# Side-chain replacements in a minibinder against a Streptomyces ANTAR domain-containing protein

Target, an ANTAR domain-containing protein from Streptomyces: MTDLPDPDPPDLTALLLTDDLRTALRRRAAVGRAVGVIMARRNCSPGKAAGILRSAARHRAMAMHELCAELVEGFDEQPARREPGT

Starting binder: SREEIRRQIRRAERAIRNLQEDIEIDESDIRTFRNVLRNAPGLSEEQRRKIREHIAVLEEMITIDRSDIRSLRGAIRDLRRQLR

Here is the predicted structure of the unmutated complex.
């Protein structure tokens, strides 16, 4: 039994903790938070909010997850008002 | 003008490259999620459902991206015809 001809599968806990999994989940979380922000600001459905974000990403030549991450980070970094005007 | 047409072609080509990169990242993330569903023993049913939803959203995004690439390739062909 110790020298099985069939090797054990990889450690699944380590697979769940891989940088790839954390990165994939981070991308999905960023998209979800950005969709929620747009839904709240525009009083729209999740589908419409996702469409707005997708259109914006395309206009900026960015991946949707990149746009969403920037949006979310900008939200977290706004202790001051955005509009003091000029 | 011919210079404006060339600029539009270059813009469309850049857009195609960006969409292809998005698809590659999305496909890699789908592979990661599918590996987790197949191989991770400690997931709850709710966690599995959320991962399947992530996969479904990514597959839809890829479908739309591929459609956009096809449209851009058609636009490039039409623009190239106008040059010659």
């Amino acid at each position: 039994m110790t020298d099985l001809p069939d090797p054990d599968p990889p450690d699944l806990t380590a697979l769940l903790l891989t940088d790839d999994l954390r990165t994939a989940l981070r991308r999905r979380a960023a998209v979800g938070r950005a969709v929620g922000v747009i839904m709240a600001r525009r009083n729209c459905s999740p589908g419409k909010a996702a469409g707005i974000l997708r259109s914006a990403a395309r206009h900026r030549a960015m991946a949707m997850h990149e746009l969403c991450a920037e949006l979310v980070e900008g939200f977290d970094e706004q202790p001051a008002r955005r509009e003091p005007g000029t | 003008s011919r210079e404006e047409i060339r600029r539009q072609i270059r813009r469309a080509e850049r857009a195609i490259r960006n969409l292809q990169e998005d698809i590659e990242i999305d496909e890699s993330d789908i592979r990661t999620f599918r590996n987790v569903l197949r191989n991770a023993p400690g997931l709850s049913e709710e966690q599995r459902r959320k991962i399947r939803e992530h996969i479904a959203v990514l597959e839809e995004m890829i479908t739309i991206d591929r459609s956009d690439i096809r449209s851009l390739r058609g636009a490039i062909r039409d623009l190239r015809r106008q040059l010659r």

All structures and binding outcomes here are computed predictions, and none has been tested by experiment.

## Trial 1: N39Q

Does N39Q hurt or help binding to the target?

Prediction: Neither. Binder Asn39, on helix 1, has no lasting contact with the target, and neither does the longer glutamine. The starting sequence remains the working design.

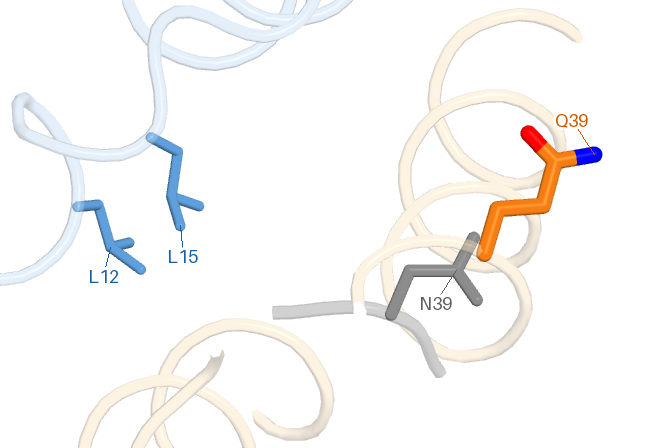
N39Q near target Leu12 and Leu15, with the old side chain gray, the new one orange and target residues blue. Each close-up shows one of several predicted models, with close polar atoms joined by dashes; the discussion ignores those that don't recur across predictions.

## Trial 2: D22E, F33V and L58F

Is the combination of D22E, F33V and L58F harmful or helpful?

Prediction: Harmful, apparently. On helix 1, Asp22 originally rests against target Ala63, and Phe33 covers target Leu21, Ala24, Leu25 and Arg28. On helix 2, Leu58 also meets Arg28. The variant has no reliable modelled placement and is dropped, with no way to divide the blame among its replacements.

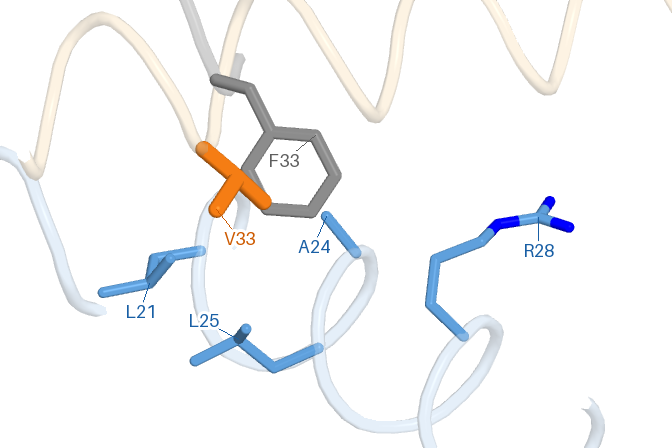
F33V with target Leu21, Ala24, Leu25 and Arg28.

## Trial 3: L58D

Would L58D disrupt binding?

Prediction: No, it greatly enhances binding. Leucine lies against target Arg28, whereas aspartate only grazes it. Elsewhere, binder Asn18 gains contact with target Met62 and Ala63, and binder Asp22 with target Met64. A negative charge plausibly suits the arginine's surroundings better than a hydrocarbon does, although no salt bridge appears in this model. L58D enters the working design.

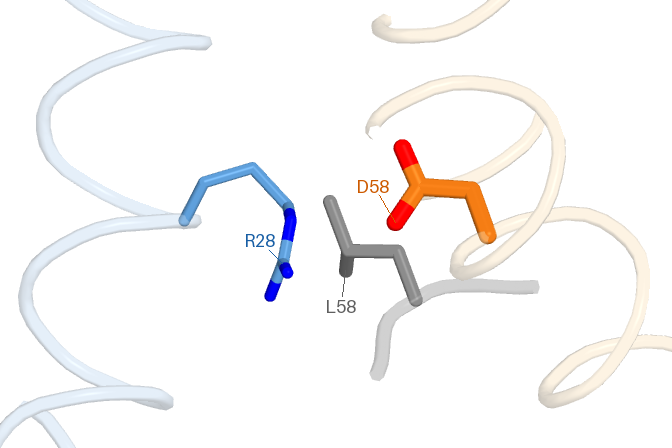
L58D beside target Arg28.

## Trial 4: V36A

How does V36A stack up against the working design on binding?

Prediction: Far behind it. Both valine and alanine at this helix 1 position touch target Leu21. Binder Val57 loses contact with target Arg28, while binder Asp26 and Asp29 gain salt bridges to it. The contacts alone do not explain so large a decline, but alanine may cover the leucine too thinly. Val36 stays.

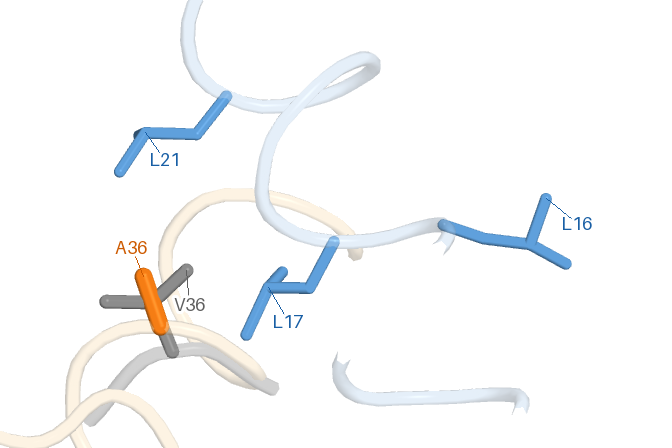
V36A with target Leu16, Leu17 and Leu21.

## Trial 5: F33V

Should F33V on its own be considered a downgrade from the working design?

Prediction: Yes, a severe downgrade. Binder Phe33 spans target Leu21, Ala24 and Leu25, and with valine there the complex cannot be modelled with confidence. A short, branched side chain probably cannot reach across this nonpolar patch as a ring does. The replacement is discarded.

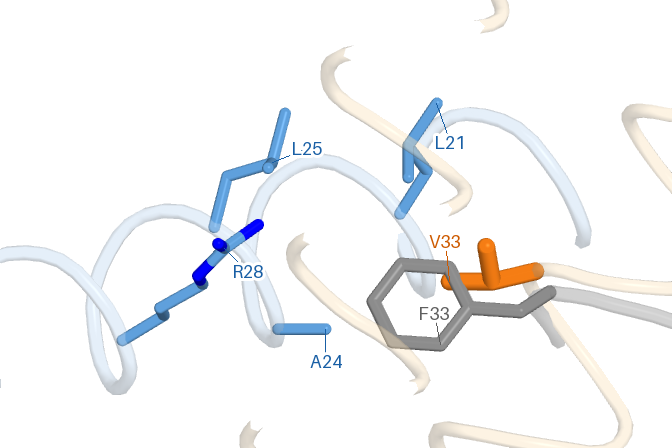
F33V facing target Leu21, Ala24, Leu25 and Arg28.

## Trial 6: H54E

Does H54E hurt or help binding?

Prediction: It hurts badly. Binder His54, on helix 2, leans on target Arg28, and the glutamate variant finds no convincing position on the target. Opposite charge is evidently no guarantee of a good arginine partner. This position may instead need a flat ring to lie against the arginine. His54 stays.

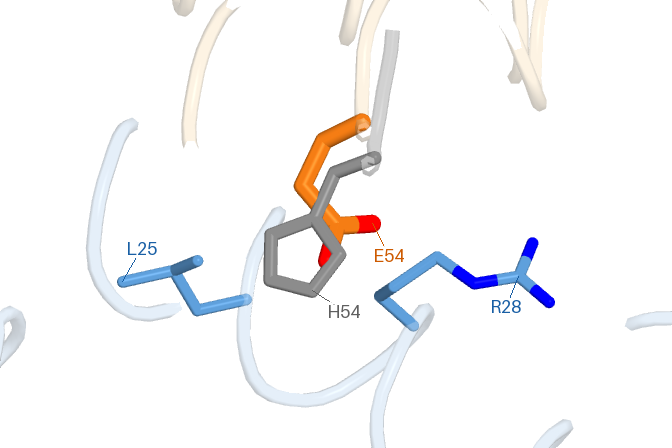
H54E near target Leu25 and Arg28.

## Trial 7: V36Q

Is V36Q harmful or helpful?

Prediction: Very harmful, apparently. Binder Val36 makes a nonpolar contact with target Leu21, but glutamine leaves the whole binding arrangement uncertain. Since the smaller alanine and the longer, polar glutamine both fare poorly, the site seems to need compact hydrophobic bulk. Valine is retained.

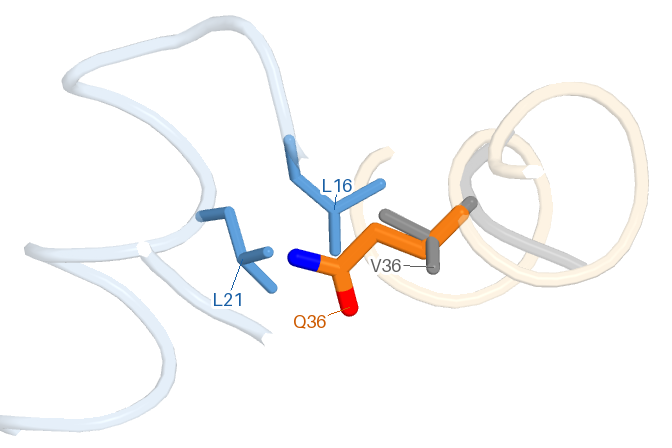
V36Q laid onto the earlier design's pose, with target Leu16 and Leu21.

## Trial 8: F33Y

Would F33Y disrupt binding?

Prediction: No, it enhances binding. Tyrosine keeps the ring's contacts with target Leu21 and Ala24, gives up Leu25, and adds a hydrogen bond to the backbone of Ala24. Binder Glu21 also comes to rest on target Ala63. The likely advantage is a hydroxyl that supplies a polar anchor while the ring still covers nonpolar surface. F33Y joins the working design.

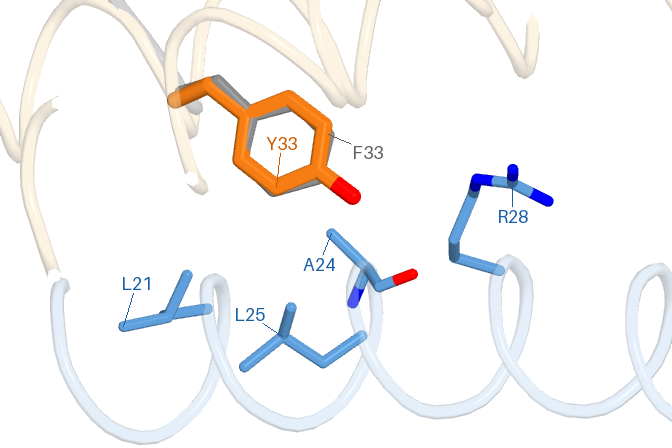
F33Y with target Leu21, Ala24, Leu25 and Arg28.

## Trial 9: H54F, E60D and M61T

How does a variant with H54F, E60D and M61T compare with the working design on binding?

Prediction: Ahead of it. All three replacements lie on helix 2. Where histidine meets only target Arg28, Phe54 contacts both Leu25 and Arg28 and makes a backbone hydrogen bond to the arginine. Neither residue at binder position 60 holds a steady contact, and Thr61 gives up methionine's contact with target Met64. Binder Tyr33 switches its hydrogen bond from Ala24 to Arg28, which binder Val57 no longer presses against.

Covering Leu25 with a nonpolar ring is a reasonable explanation, but the replacements are not tested separately. All three are carried forward.

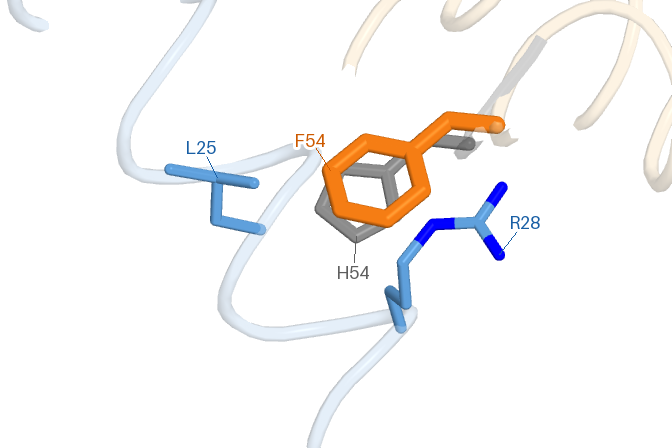
H54F against target Leu25 and Arg28.

## Trial 10: Y33R

Would Y33R be a downgrade from the working design?

Prediction: Yes, a steep one. Binder Tyr33 sits on target Leu21 and Ala24 and hydrogen-bonds to Arg28. With arginine, no trustworthy complex emerges. The replacement removes the ring and would bring a positive charge near nonpolar residues and another arginine, probably a poor match on both counts. Tyr33 stays.

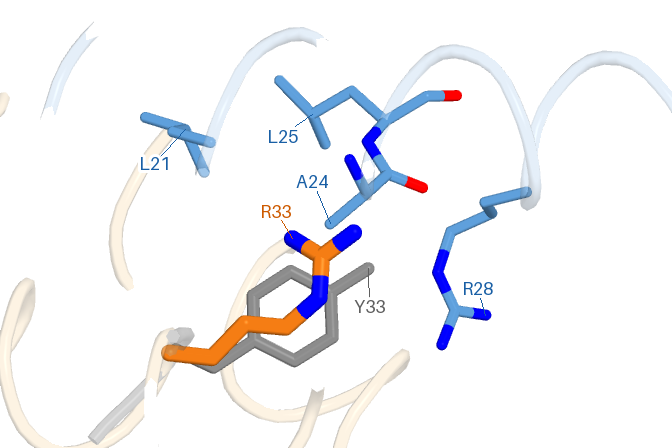
Y33R laid onto the earlier design's pose, with target Leu21, Ala24, Leu25 and Arg28.

## Trial 11: D26E, D29E and T32Q

Do D26E, D29E and T32Q together hurt or help binding?

Prediction: They hurt a great deal. Along helix 1, Asp26 hydrogen-bonds to target His65, Asp29 touches target Ala24 and forms a salt bridge with Arg27, and Thr32 fits against target Asp20 and Leu21. Lengthening all three leaves the binder without a dependable placement, even though the charges are preserved. This face may fit too closely for longer side chains, but no single replacement can be blamed. None is kept.

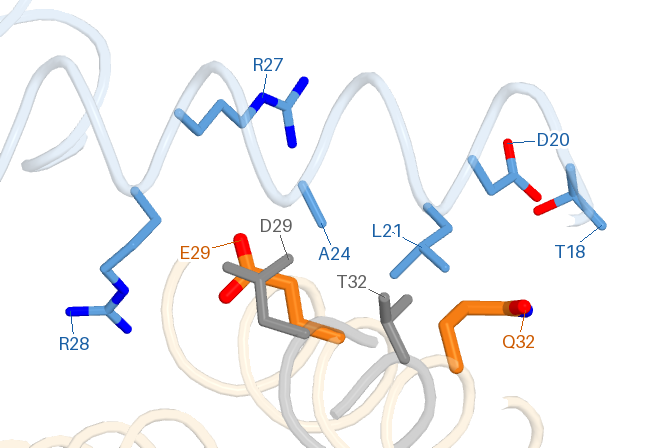
D29E and T32Q with target Thr18, Asp20, Leu21, Ala24, Arg27 and Arg28.

## Trial 12: R14Y

Is R14Y harmful or helpful?

Prediction: Neither, apparently. Binder Arg14, on helix 1, just brushes Ala61 in a target loop, and tyrosine settles against it more fully. The added contact brings no clear benefit, perhaps because it lies at the edge of the interface. The working design keeps Arg14.

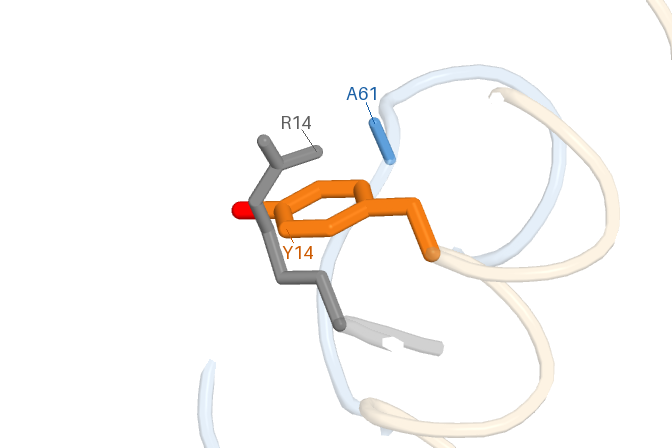
R14Y beside target Ala61.

## Trial 13: Y33E

Would Y33E disrupt binding?

Prediction: Yes, binding is severely disrupted. Glutamate could in principle pair with target Arg28, the tyrosine's hydrogen-bond partner, but it has no ring to cover target Leu21 and Ala24. As with valine and arginine here, the model yields no credible bound position, which suggests that aromatic packing matters more than either charge. Y33E is set aside.

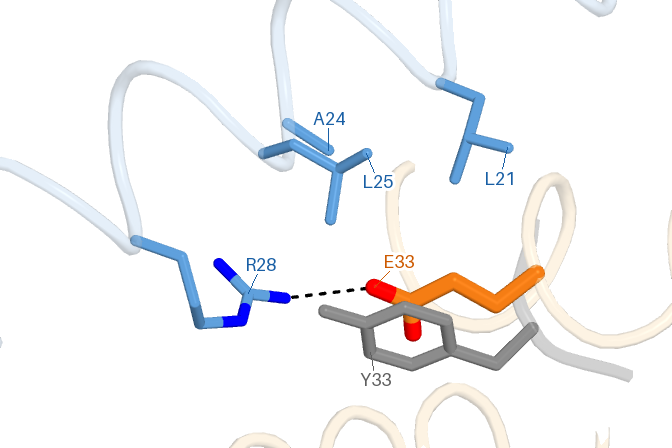
Y33E near target Leu21, Ala24, Leu25 and Arg28.

## Trial 14: D29T

Where does D29T stand against the working design on binding?

Prediction: Far behind it. Threonine loses the aspartate's salt bridge with target Arg27 and hardly reaches target Ala24. Farther along the helix, binder Asp22 loses its packing and hydrogen bond with target His65, while binder Glu21 leaves target Ala63 and sits near the like-charged target Glu66. The salt bridge may therefore help hold the whole helix in register. Asp29 stays.

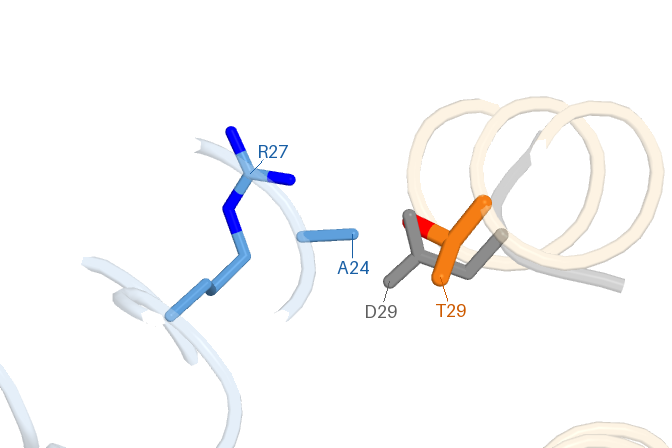
D29T with target Ala24 and Arg27.

## Trial 15: Y33F

Should Y33F count as a downgrade from the working design?

Prediction: Yes, a large one. Phenylalanine keeps contact with target Leu21 and Ala24 and regains Leu25, but cannot hydrogen-bond to Arg28. Binder Phe54 also loses its backbone hydrogen bond to that arginine, and binder Glu21 ends up near target Glu66. Only a hydroxyl has been removed, so that group appears to help organize the interface around Arg28. Tyrosine is retained.

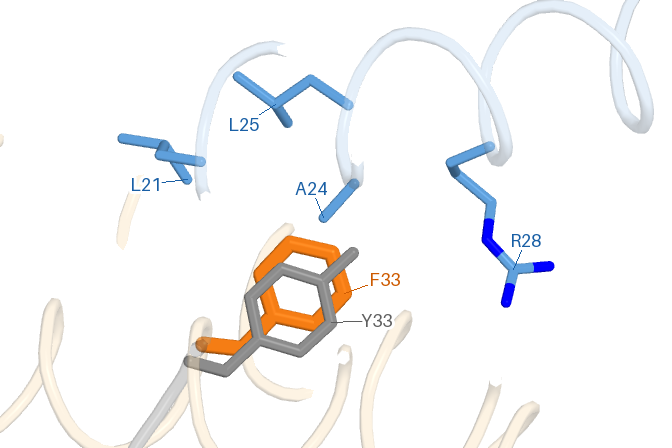
Y33F against target Leu21, Ala24, Leu25 and Arg28.

## Trial 16: Y33F, V57N and D65E

Do Y33F, V57N and D65E together hurt or help binding?

Prediction: They hurt greatly. Phe33 still touches target Leu21 and Ala24, but both ring positions, 33 and 54, lose their hydrogen bonds to target Arg28. Binder Asn57, like valine, only skims that arginine. On helix 2, Glu65 fails to keep the aspartate's salt bridge with target Arg54, and binder Asp68 loses its bridge to Arg54 too. Binder Glu21 also parts from target Ala63.

Because Y33F alone is so costly, the effects of the other two replacements remain unclear. The working design is unchanged.

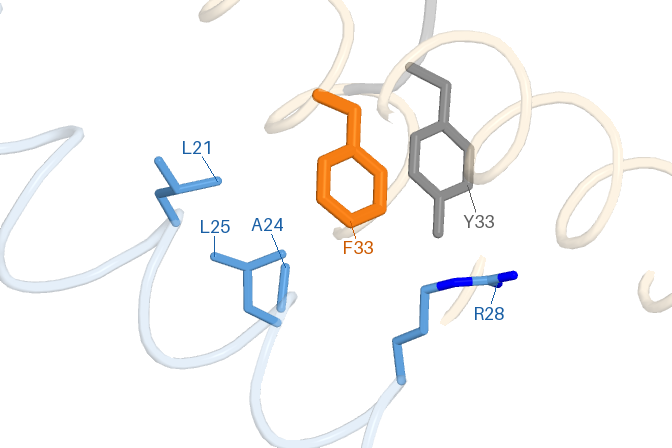
Y33F shown with target Leu21, Ala24, Leu25 and Arg28.

## Trial 17: R14Q, Y33F and F54H

Is the combination of R14Q, Y33F and F54H harmful or helpful?

Prediction: Very harmful, apparently. Binder Gln14 grazes target Ala61 much as arginine does. Phe33 covers target Leu21, Ala24 and Leu25 but makes no hydrogen bond to Arg28. Binder His54 still touches Arg28, without phenylalanine's backbone hydrogen bond or Leu25 contact, and binder Glu21 loses target Ala63. The missing hydroxyl could account for the decline, so this trial does not separately establish the value of Phe54. The variant is dropped.

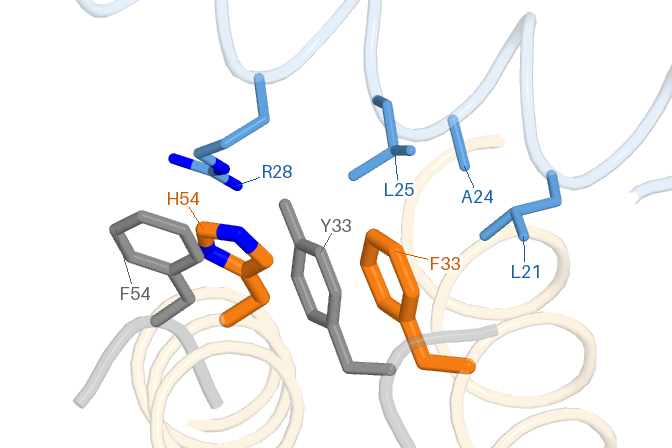
Y33F and F54H with target Leu21, Ala24, Leu25 and Arg28.

## The resulting design

The best design comes from trial 9 and carries F33Y, H54F, L58D, E60D and M61T. Its interface is modelled with confidence, and it is predicted to bind far better than the starting binder.

Final sequence: SREEIRRQIRRAERAIRNLQEDIEIDESDIRTYRNVLRNAPGLSEEQRRKIREFIAVDEDTITIDRSDIRSLRGAIRDLRRQLR

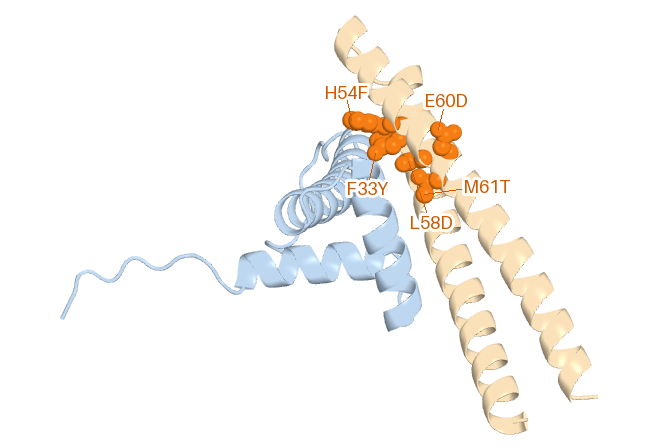
The whole final complex, with the target pale blue, the binder pale orange and side chains that differ from the start as orange spheres.

## What this target wants from a binder

The predictions favor nonpolar cover for target Leu21, Ala24 and Leu25, with polar partners for the neighboring Arg28. Binder position 33 does best with tyrosine, which offers both a ring and a hydroxyl, and position 36 with compact, hydrophobic valine. Position 54 appears to suit a ring, with phenylalanine favored as part of a combined change. Position 58 prefers aspartate to leucine, and in the final model it forms a salt bridge with Arg28.

Short acidic side chains serve the other target arginines: binder Asp29 pairs with Arg27, Asp65 with Arg54, and Asp68 with Arg54 and Arg58. Of these, only Asp29 is replaced on its own. Binder Asn18, Glu21, Asp22, Ile25 and Asp26 hold the target stretch from Ala61 to His65 through packing and hydrogen bonds, though none is tested singly.

The predictions argue against removing the ring or hydroxyl at binder position 33, shrinking Val36 or making it polar, placing glutamate at 54, giving up the charge at 29, or lengthening positions 26, 29 and 32 together. The single replacements at peripheral positions 14 and 39 make little predicted difference.